Designing a nanobody against a bacterial RidA family protein

The target is a bacterial protein of the RidA family, and the sequence used here may cover just one domain of it.

Target sequence: MAQARQVFDNLRQTLAAAGCSFGDVVKVTLFLTDVSDRSRINSVRQEHFGASRPASTLVEVSALAVPGAKVEVEAIAVMPS

The binder is a nanobody, a single antibody domain of 124 residues.

Starting design: QVQLQESGGGLVQPGGSLRLSCAASGRTEGNYGMGWFRQAPGKGREFVASIHWISGRTDYTDSVKGRFTISRDNAKNTMYLQMNNLKPEDTATYYCARFDIYGKYVIIRASDHWGQGTQVTVSS

The site on the target combines a helical face, from Q3 to A18, with a strand, from V71 to V78, and nearby loop residues such as C20, V66, A69 and M79. Residues are numbered sequentially along each chain, with no antibody numbering scheme. Every structure and outcome here is a computer prediction, and none has been measured.

Each variant carries substitutions in the binder and is compared with the current lead, which at first is the starting design.

1. What happens with two substitutions in the binder's CDR3 loop, I to E at position 101 and I to E at position 108? I101 only grazes target M79, while I108 rests against target L11, T14 and L15 and shares a backbone hydrogen bond with A75. Result: the variant is a much poorer predicted binder, and the model cannot place it reliably. Burying a charge among leucines is a plausible cause, though the two substitutions are not separated here.

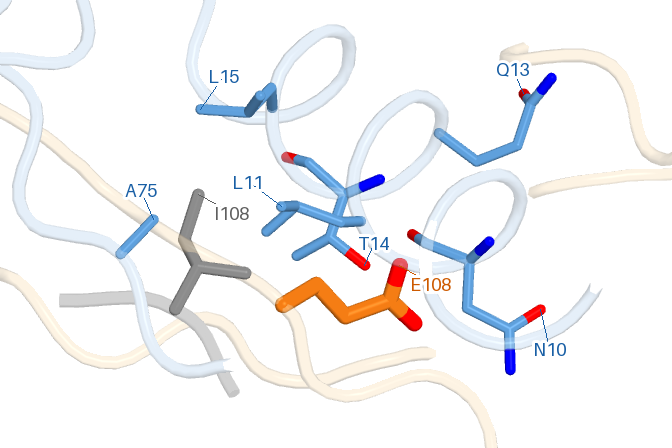
I to E at position 108, laid onto the earlier design's pose near target L11, T14, L15 and A75, with the old side chain gray, the new one orange and target residues blue. Dashes in these pictures mark polar contacts in a single prediction; some don't hold up in repeat predictions, and the text doesn't count them.

2. How does the binder respond to G to I at position 103 together with V to Y at position 106? G103 brushes target M79. V106 touches target A18 and M79, and its backbone pairs with A77. Result: predicted affinity is far lower, and no dependable pose emerges. Tyrosine may be too bulky for the space, or the loop may need the flexibility of glycine.

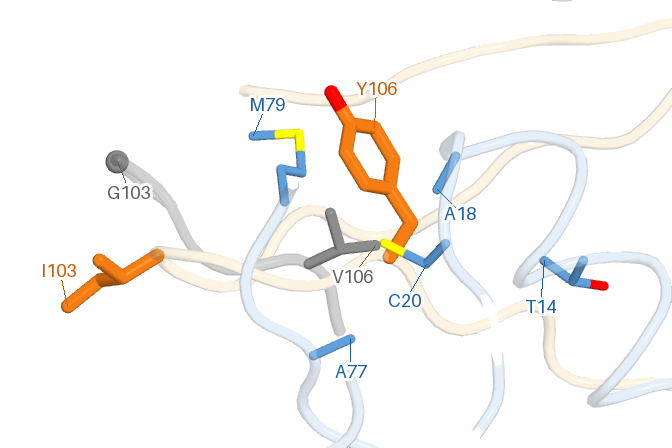
G to I at position 103 and V to Y at position 106, laid onto the earlier design's pose near target A18, C20, A77 and M79.

3. What about I to W at position 108? The isoleucine lies against L11, T14 and L15 of the target helix. Result: this is expected to be a weaker binder, and its placement is uncertain. Tryptophan is hydrophobic too, so the likely trouble is fitting its large, rigid rings between helix and strand.

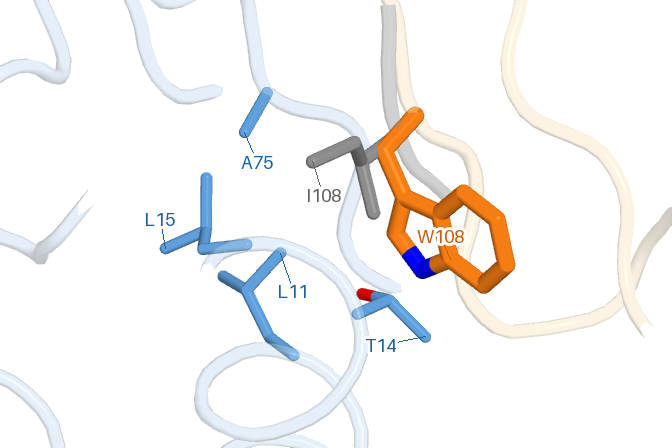
I to W at position 108, with target L11, T14, L15 and A75.

4. What follows from F to I at position 99 and Y to L at position 105? F99 covers target T14, A17 and A18, and Y105 lies on target I76 and V78. Result: predicted affinity is lower. Both new side chains make only faint contact, and the hydrogen bond from binder S50 to target A17 is among the losses elsewhere. The rings probably span these surfaces better, although neither substitution can be blamed alone.

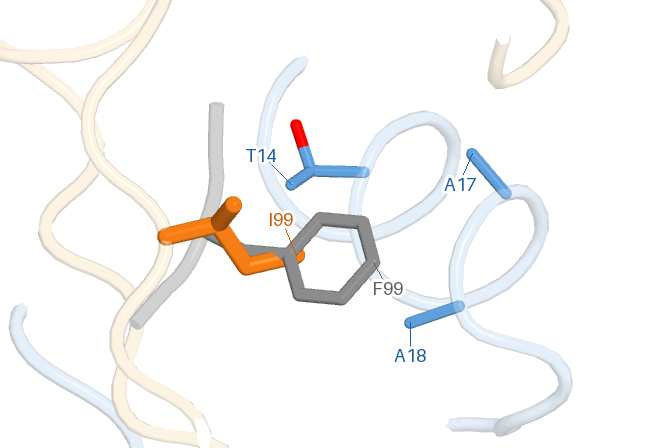
F to I at position 99, with target T14, A17 and A18.

5. What does S to Y at position 111 do? The serine hydrogen-bonds to target E72 through both side chain and backbone. Result: the variant is a better predicted binder and becomes the current lead. Y111 keeps a hydrogen bond to E72, leans on target V66 and A69, and bonds to N10 through its backbone. Binder D112 also gains contacts with target Q3 and K70, so the benefit may come from this stretch of loop resettling, and need not depend on the ring.

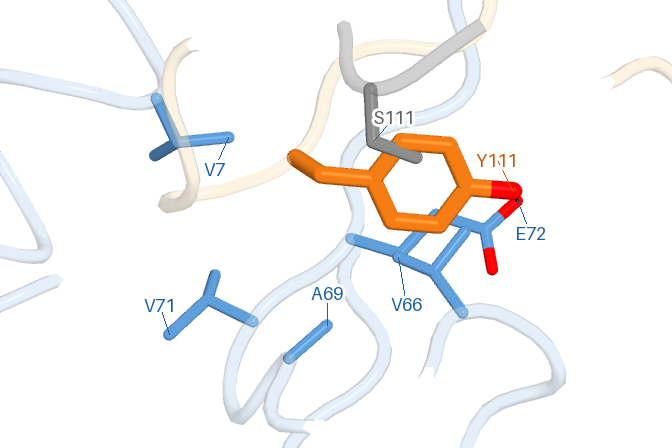
S to Y at position 111, with target V66, A69 and E72.

6. What is the effect of I to V at position 108? Isoleucine still contacts target L11, T14 and L15. Result: predicted affinity is about the same, and the lead stands. Valine keeps those contacts and the backbone bond to target A75, so a compact, branched hydrophobic side chain seems sufficient.

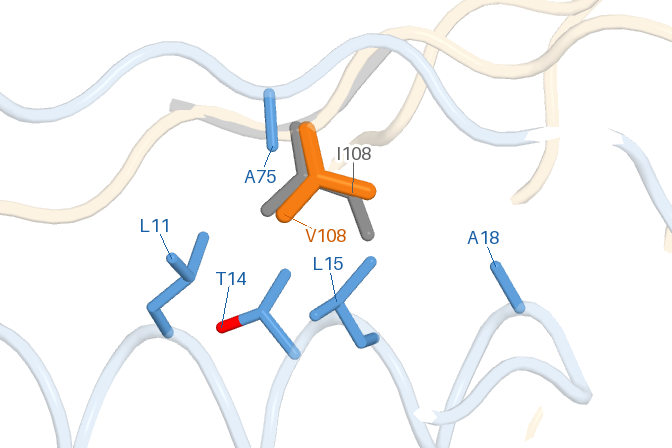
I to V at position 108, with target L11, T14, L15 and A75.

7. What if we make D to Q at position 112? The aspartate touches target Q3 and A69 and hydrogen-bonds to the backbone of K70 and V71. Result: this is a comparable predicted binder, and the substitution is not kept. Q112 gives up those bonds for the target helix, bonding to Q3 and N10 and touching Q6. One set of polar contacts appears to replace another evenly.

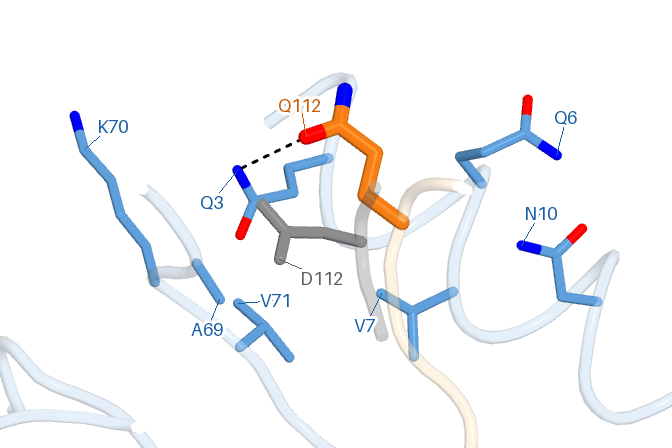
D to Q at position 112, with target Q3, Q6, N10, K70 and V71.

8. How does K to L at position 104 fare? The lysine lies along target V78, and its backbone pairs with M79. Result: the variant is expected to be a much weaker binder. The backbone bond survives, but the V78 contact goes, as do some contacts of binder D112. These modest changes do not explain so large a drop. Lysine's charge or flexibility may matter.

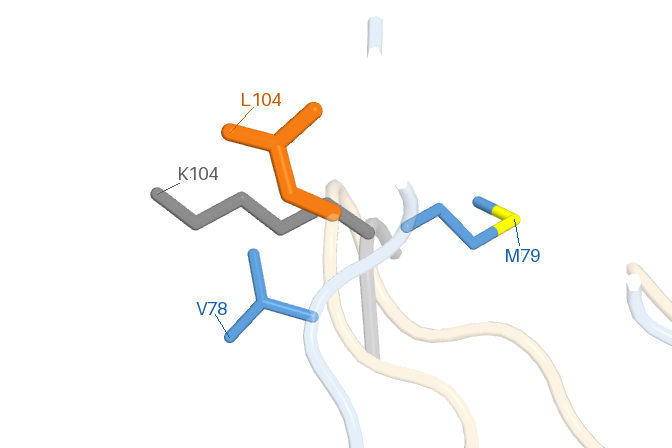
K to L at position 104, with target V78 and M79.

9. What comes of V to G at position 106 with I to V at position 107? V106 touches target A18 and M79, and I107 touches target E74. Result: predicted affinity hardly moves, and the lead stays. G106 loses the side-chain contacts but keeps its backbone bond to target A77, while V107 still reaches E74. Backbone pairing probably counts for more at position 106 than the side chain does.

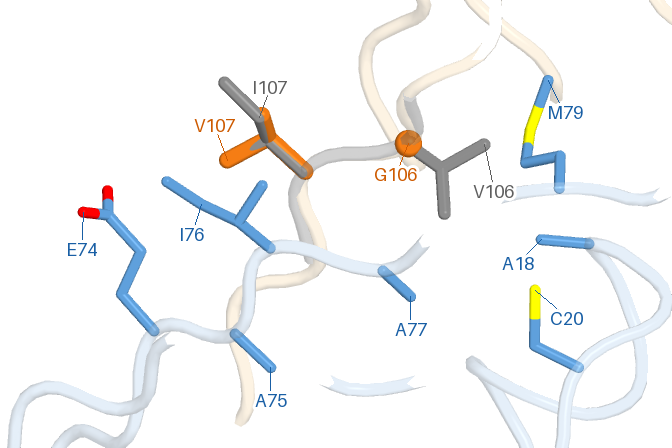
V to G at position 106 and I to V at position 107, with target A18, E74, A77 and M79.

10. What does I to E at position 108 do by itself? The isoleucine sits against target L11, T14 and L15. Result: we get a far poorer predicted binder, with no trustworthy pose. This substitution is damaging without any change at position 101, probably because the carboxylate must shed water to enter a largely nonpolar patch with no compensating charge.

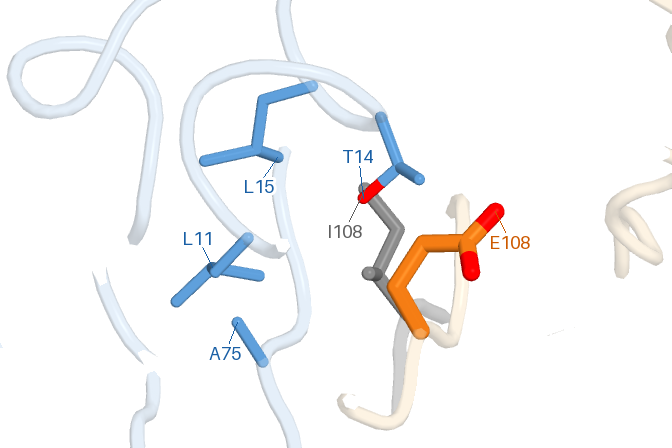
I to E at position 108, with target L11, T14, L15 and A75.

11. Where does I to V at position 108, combined with Y to A at position 111, leave us? I108 contacts target L11, T14 and L15, while Y111 touches target V66, A69 and E72 and bonds to E72 and N10. Result: predicted affinity is essentially level, so neither substitution is kept. V108 preserves its contacts, and A111 retains only V66 and the backbone bond to N10. The ring appears dispensable in this setting.

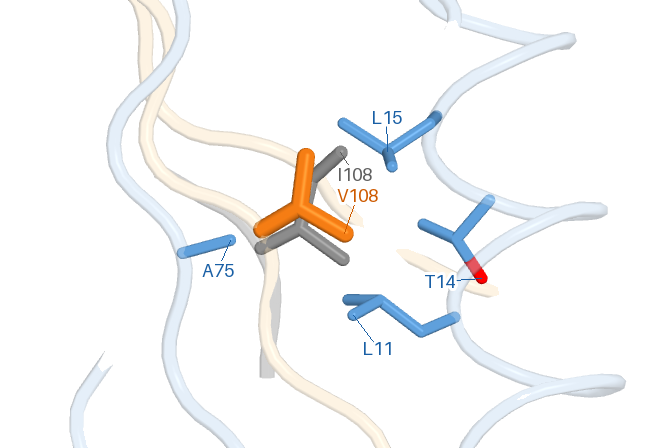
I to V at position 108, with target L11, T14, L15 and A75.

12. And Y to F at position 111? The tyrosine lies against target V66, A69 and E72, with a hydrogen bond to E72. Result: the variant is expected to bind about as strongly, and tyrosine stays. F111 keeps the packing and the backbone bond to target N10 but loses the bond to E72, which suggests that the hydroxyl adds little.

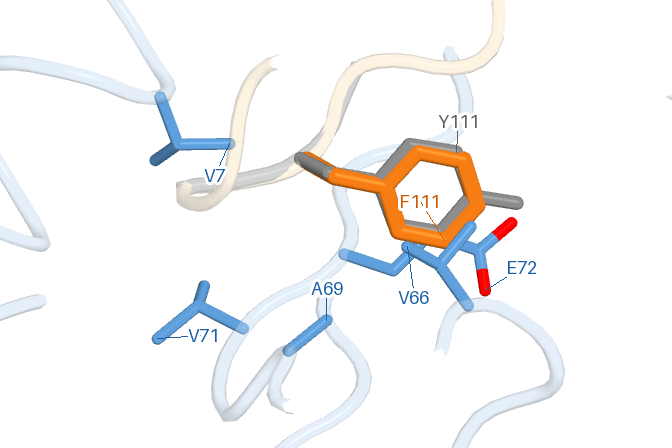
Y to F at position 111, with target V66, A69 and E72.

13. What should we expect from F to V at position 99? The ring covers T14, A17 and A18 on the target helix. Result: predicted affinity is much lower, and the model finds no convincing placement. Valine is probably too short to cover these small residues, which fits the faint contact made by isoleucine in variant 4.

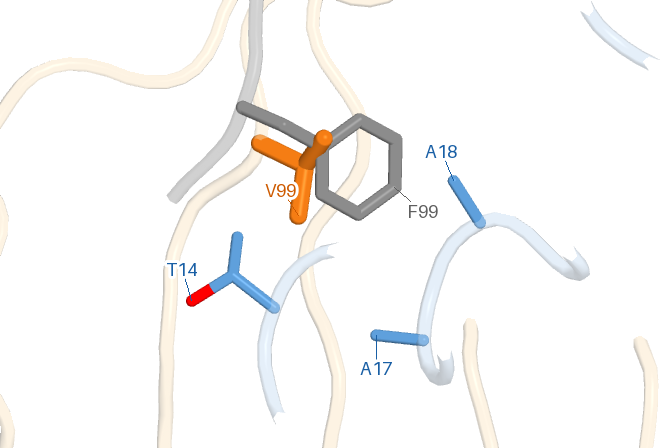
F to V at position 99, with target T14, A17 and A18.

14. What do A to Q at position 97 and I to V at position 108 do together? A97 skims target T14, and I108 contacts target L11, T14 and L15. Result: this is expected to be a stronger binder, and both substitutions pass into the current lead. Each position keeps much the same contacts, while binder D112 gains a hydrogen bond to target Q3. Valine alone gave that bond with no predicted gain in variant 6, which points to Q97 or the combination, but the contacts do not show why.

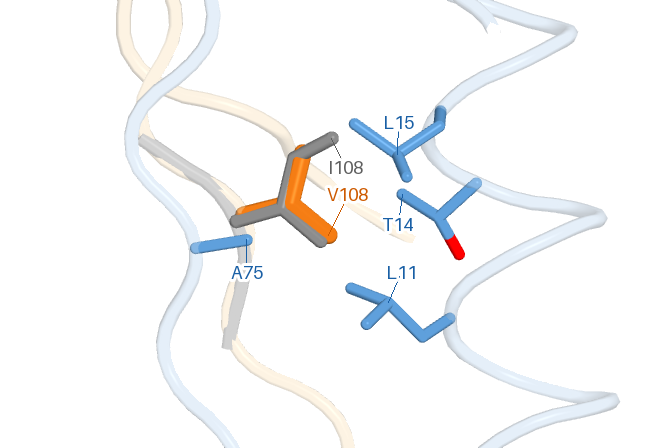
I to V at position 108, with target L11, T14, L15 and A75.

15. What about N to V at position 31, in CDR1, with D to Q at position 112? N31 has no lasting contact with the target, and D112 bonds to target Q3, K70 and V71. Result: predicted affinity is higher, and this variant becomes the current lead. V31 also stays clear of the target. Q112 touches Q3 and bonds to N10 through its backbone, and binder V106 gains contact with target C20. Glutamine alone made no predicted difference on an earlier lead, so the gain may be indirect and cannot be assigned to either substitution.

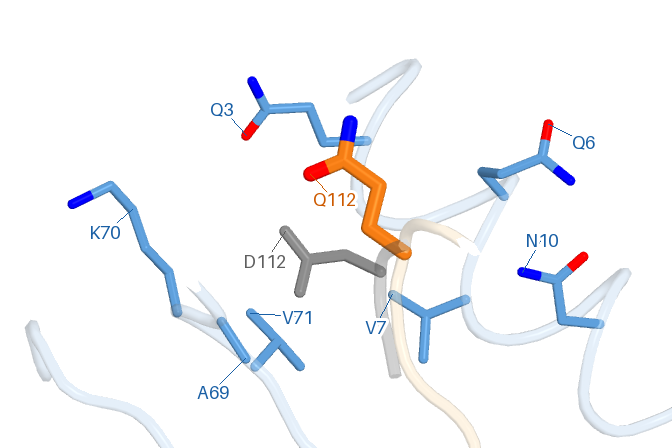
D to Q at position 112, with target Q3, N10, K70 and V71.

16. How do G to S at position 103 and Y to A at position 111 fare? G103 grazes target M79, and Y111 touches target V66, A69 and E72. Result: the variant is a poorer predicted binder and is set aside. S103 still only grazes M79, and A111 keeps just its backbone bond to target N10. Since alanine was tolerated in variant 11, the cost may lie in losing glycine, or the ring may matter more in this lead.

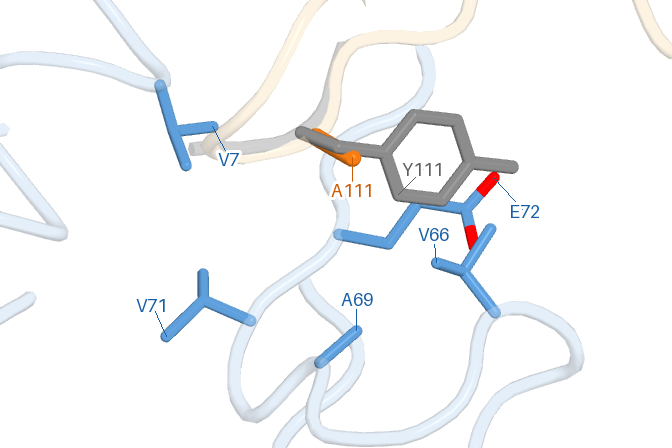
Y to A at position 111, with target V66, A69 and E72.

17. What happens with Y to S at position 105 and I to T at position 107? Y105 lies on target I76 and V78, and I107 touches target E74. Result: a weaker binder is expected, and the lead is unchanged. T107 still reaches E74, but S105 only brushes the strand, and binder V106 loses target C20. Lost hydrophobic cover is a likely cause, though the substitutions are not tested apart.

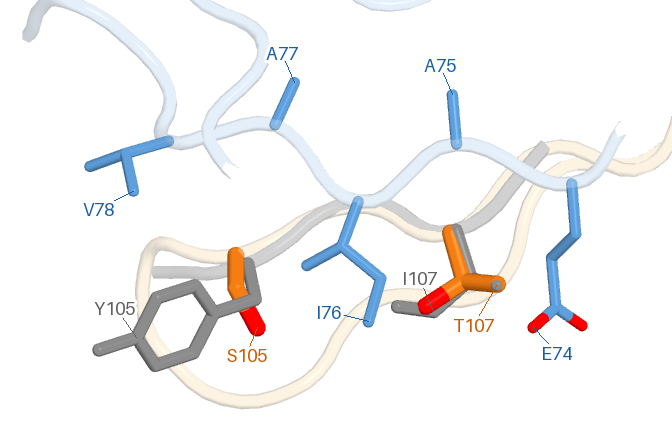
Y to S at position 105 and I to T at position 107, with target E74, I76 and V78.

The best design overall is variant 15, a far better predicted binder than the start, with a confidently modelled interface. It carries N to V at position 31, A to Q at position 97, I to V at position 108, S to Y at position 111 and D to Q at position 112.

Final design: QVQLQESGGGLVQPGGSLRLSCAASGRTEGVYGMGWFRQAPGKGREFVASIHWISGRTDYTDSVKGRFTISRDNAKNTMYLQMNNLKPEDTATYYCQRFDIYGKYVIVRAYQHWGQGTQVTVSS

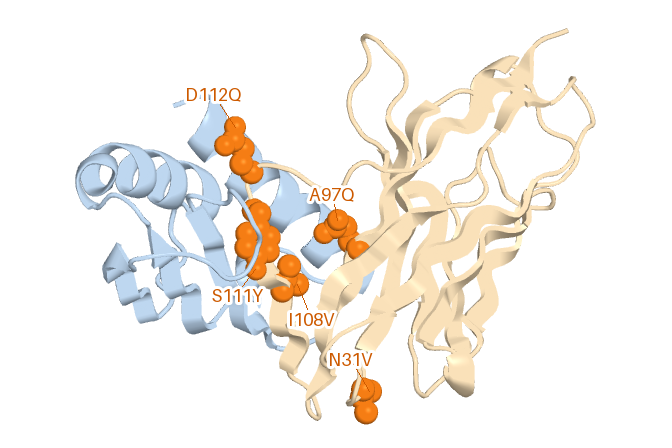
The whole final complex, with the target pale blue, the binder pale orange and the side chains that differ from the start as orange spheres.

What does this target want from a binder? The predictions favor a CDR3 that runs alongside the target strand, with binder positions 104, 106, 108 and 110 pairing through the backbone with target M79, A77, A75 and V73. Binder R109 adds a salt bridge to target E74, and framework residues F37, R45, F47 and W114 meet the target helix, though none of these was varied.

Among binder side chains, the predictions favor valine or isoleucine at 108, phenylalanine at 99 and lysine at 104. Tyrosine at 105 and glycine at 103 also look worth keeping, although they were only changed alongside other positions. At 111, tyrosine is preferred to serine, and phenylalanine does about as well. Positions 106 and 107 tolerate glycine and valine as a pair, and 112 accepts aspartate or glutamine. V31 and Q97 belong to favored combinations, with no clear role at the interface.

The predictions argue against glutamate or tryptophan at 108, valine at 99, leucine at 104, and adding bulk at 103 and 106 together.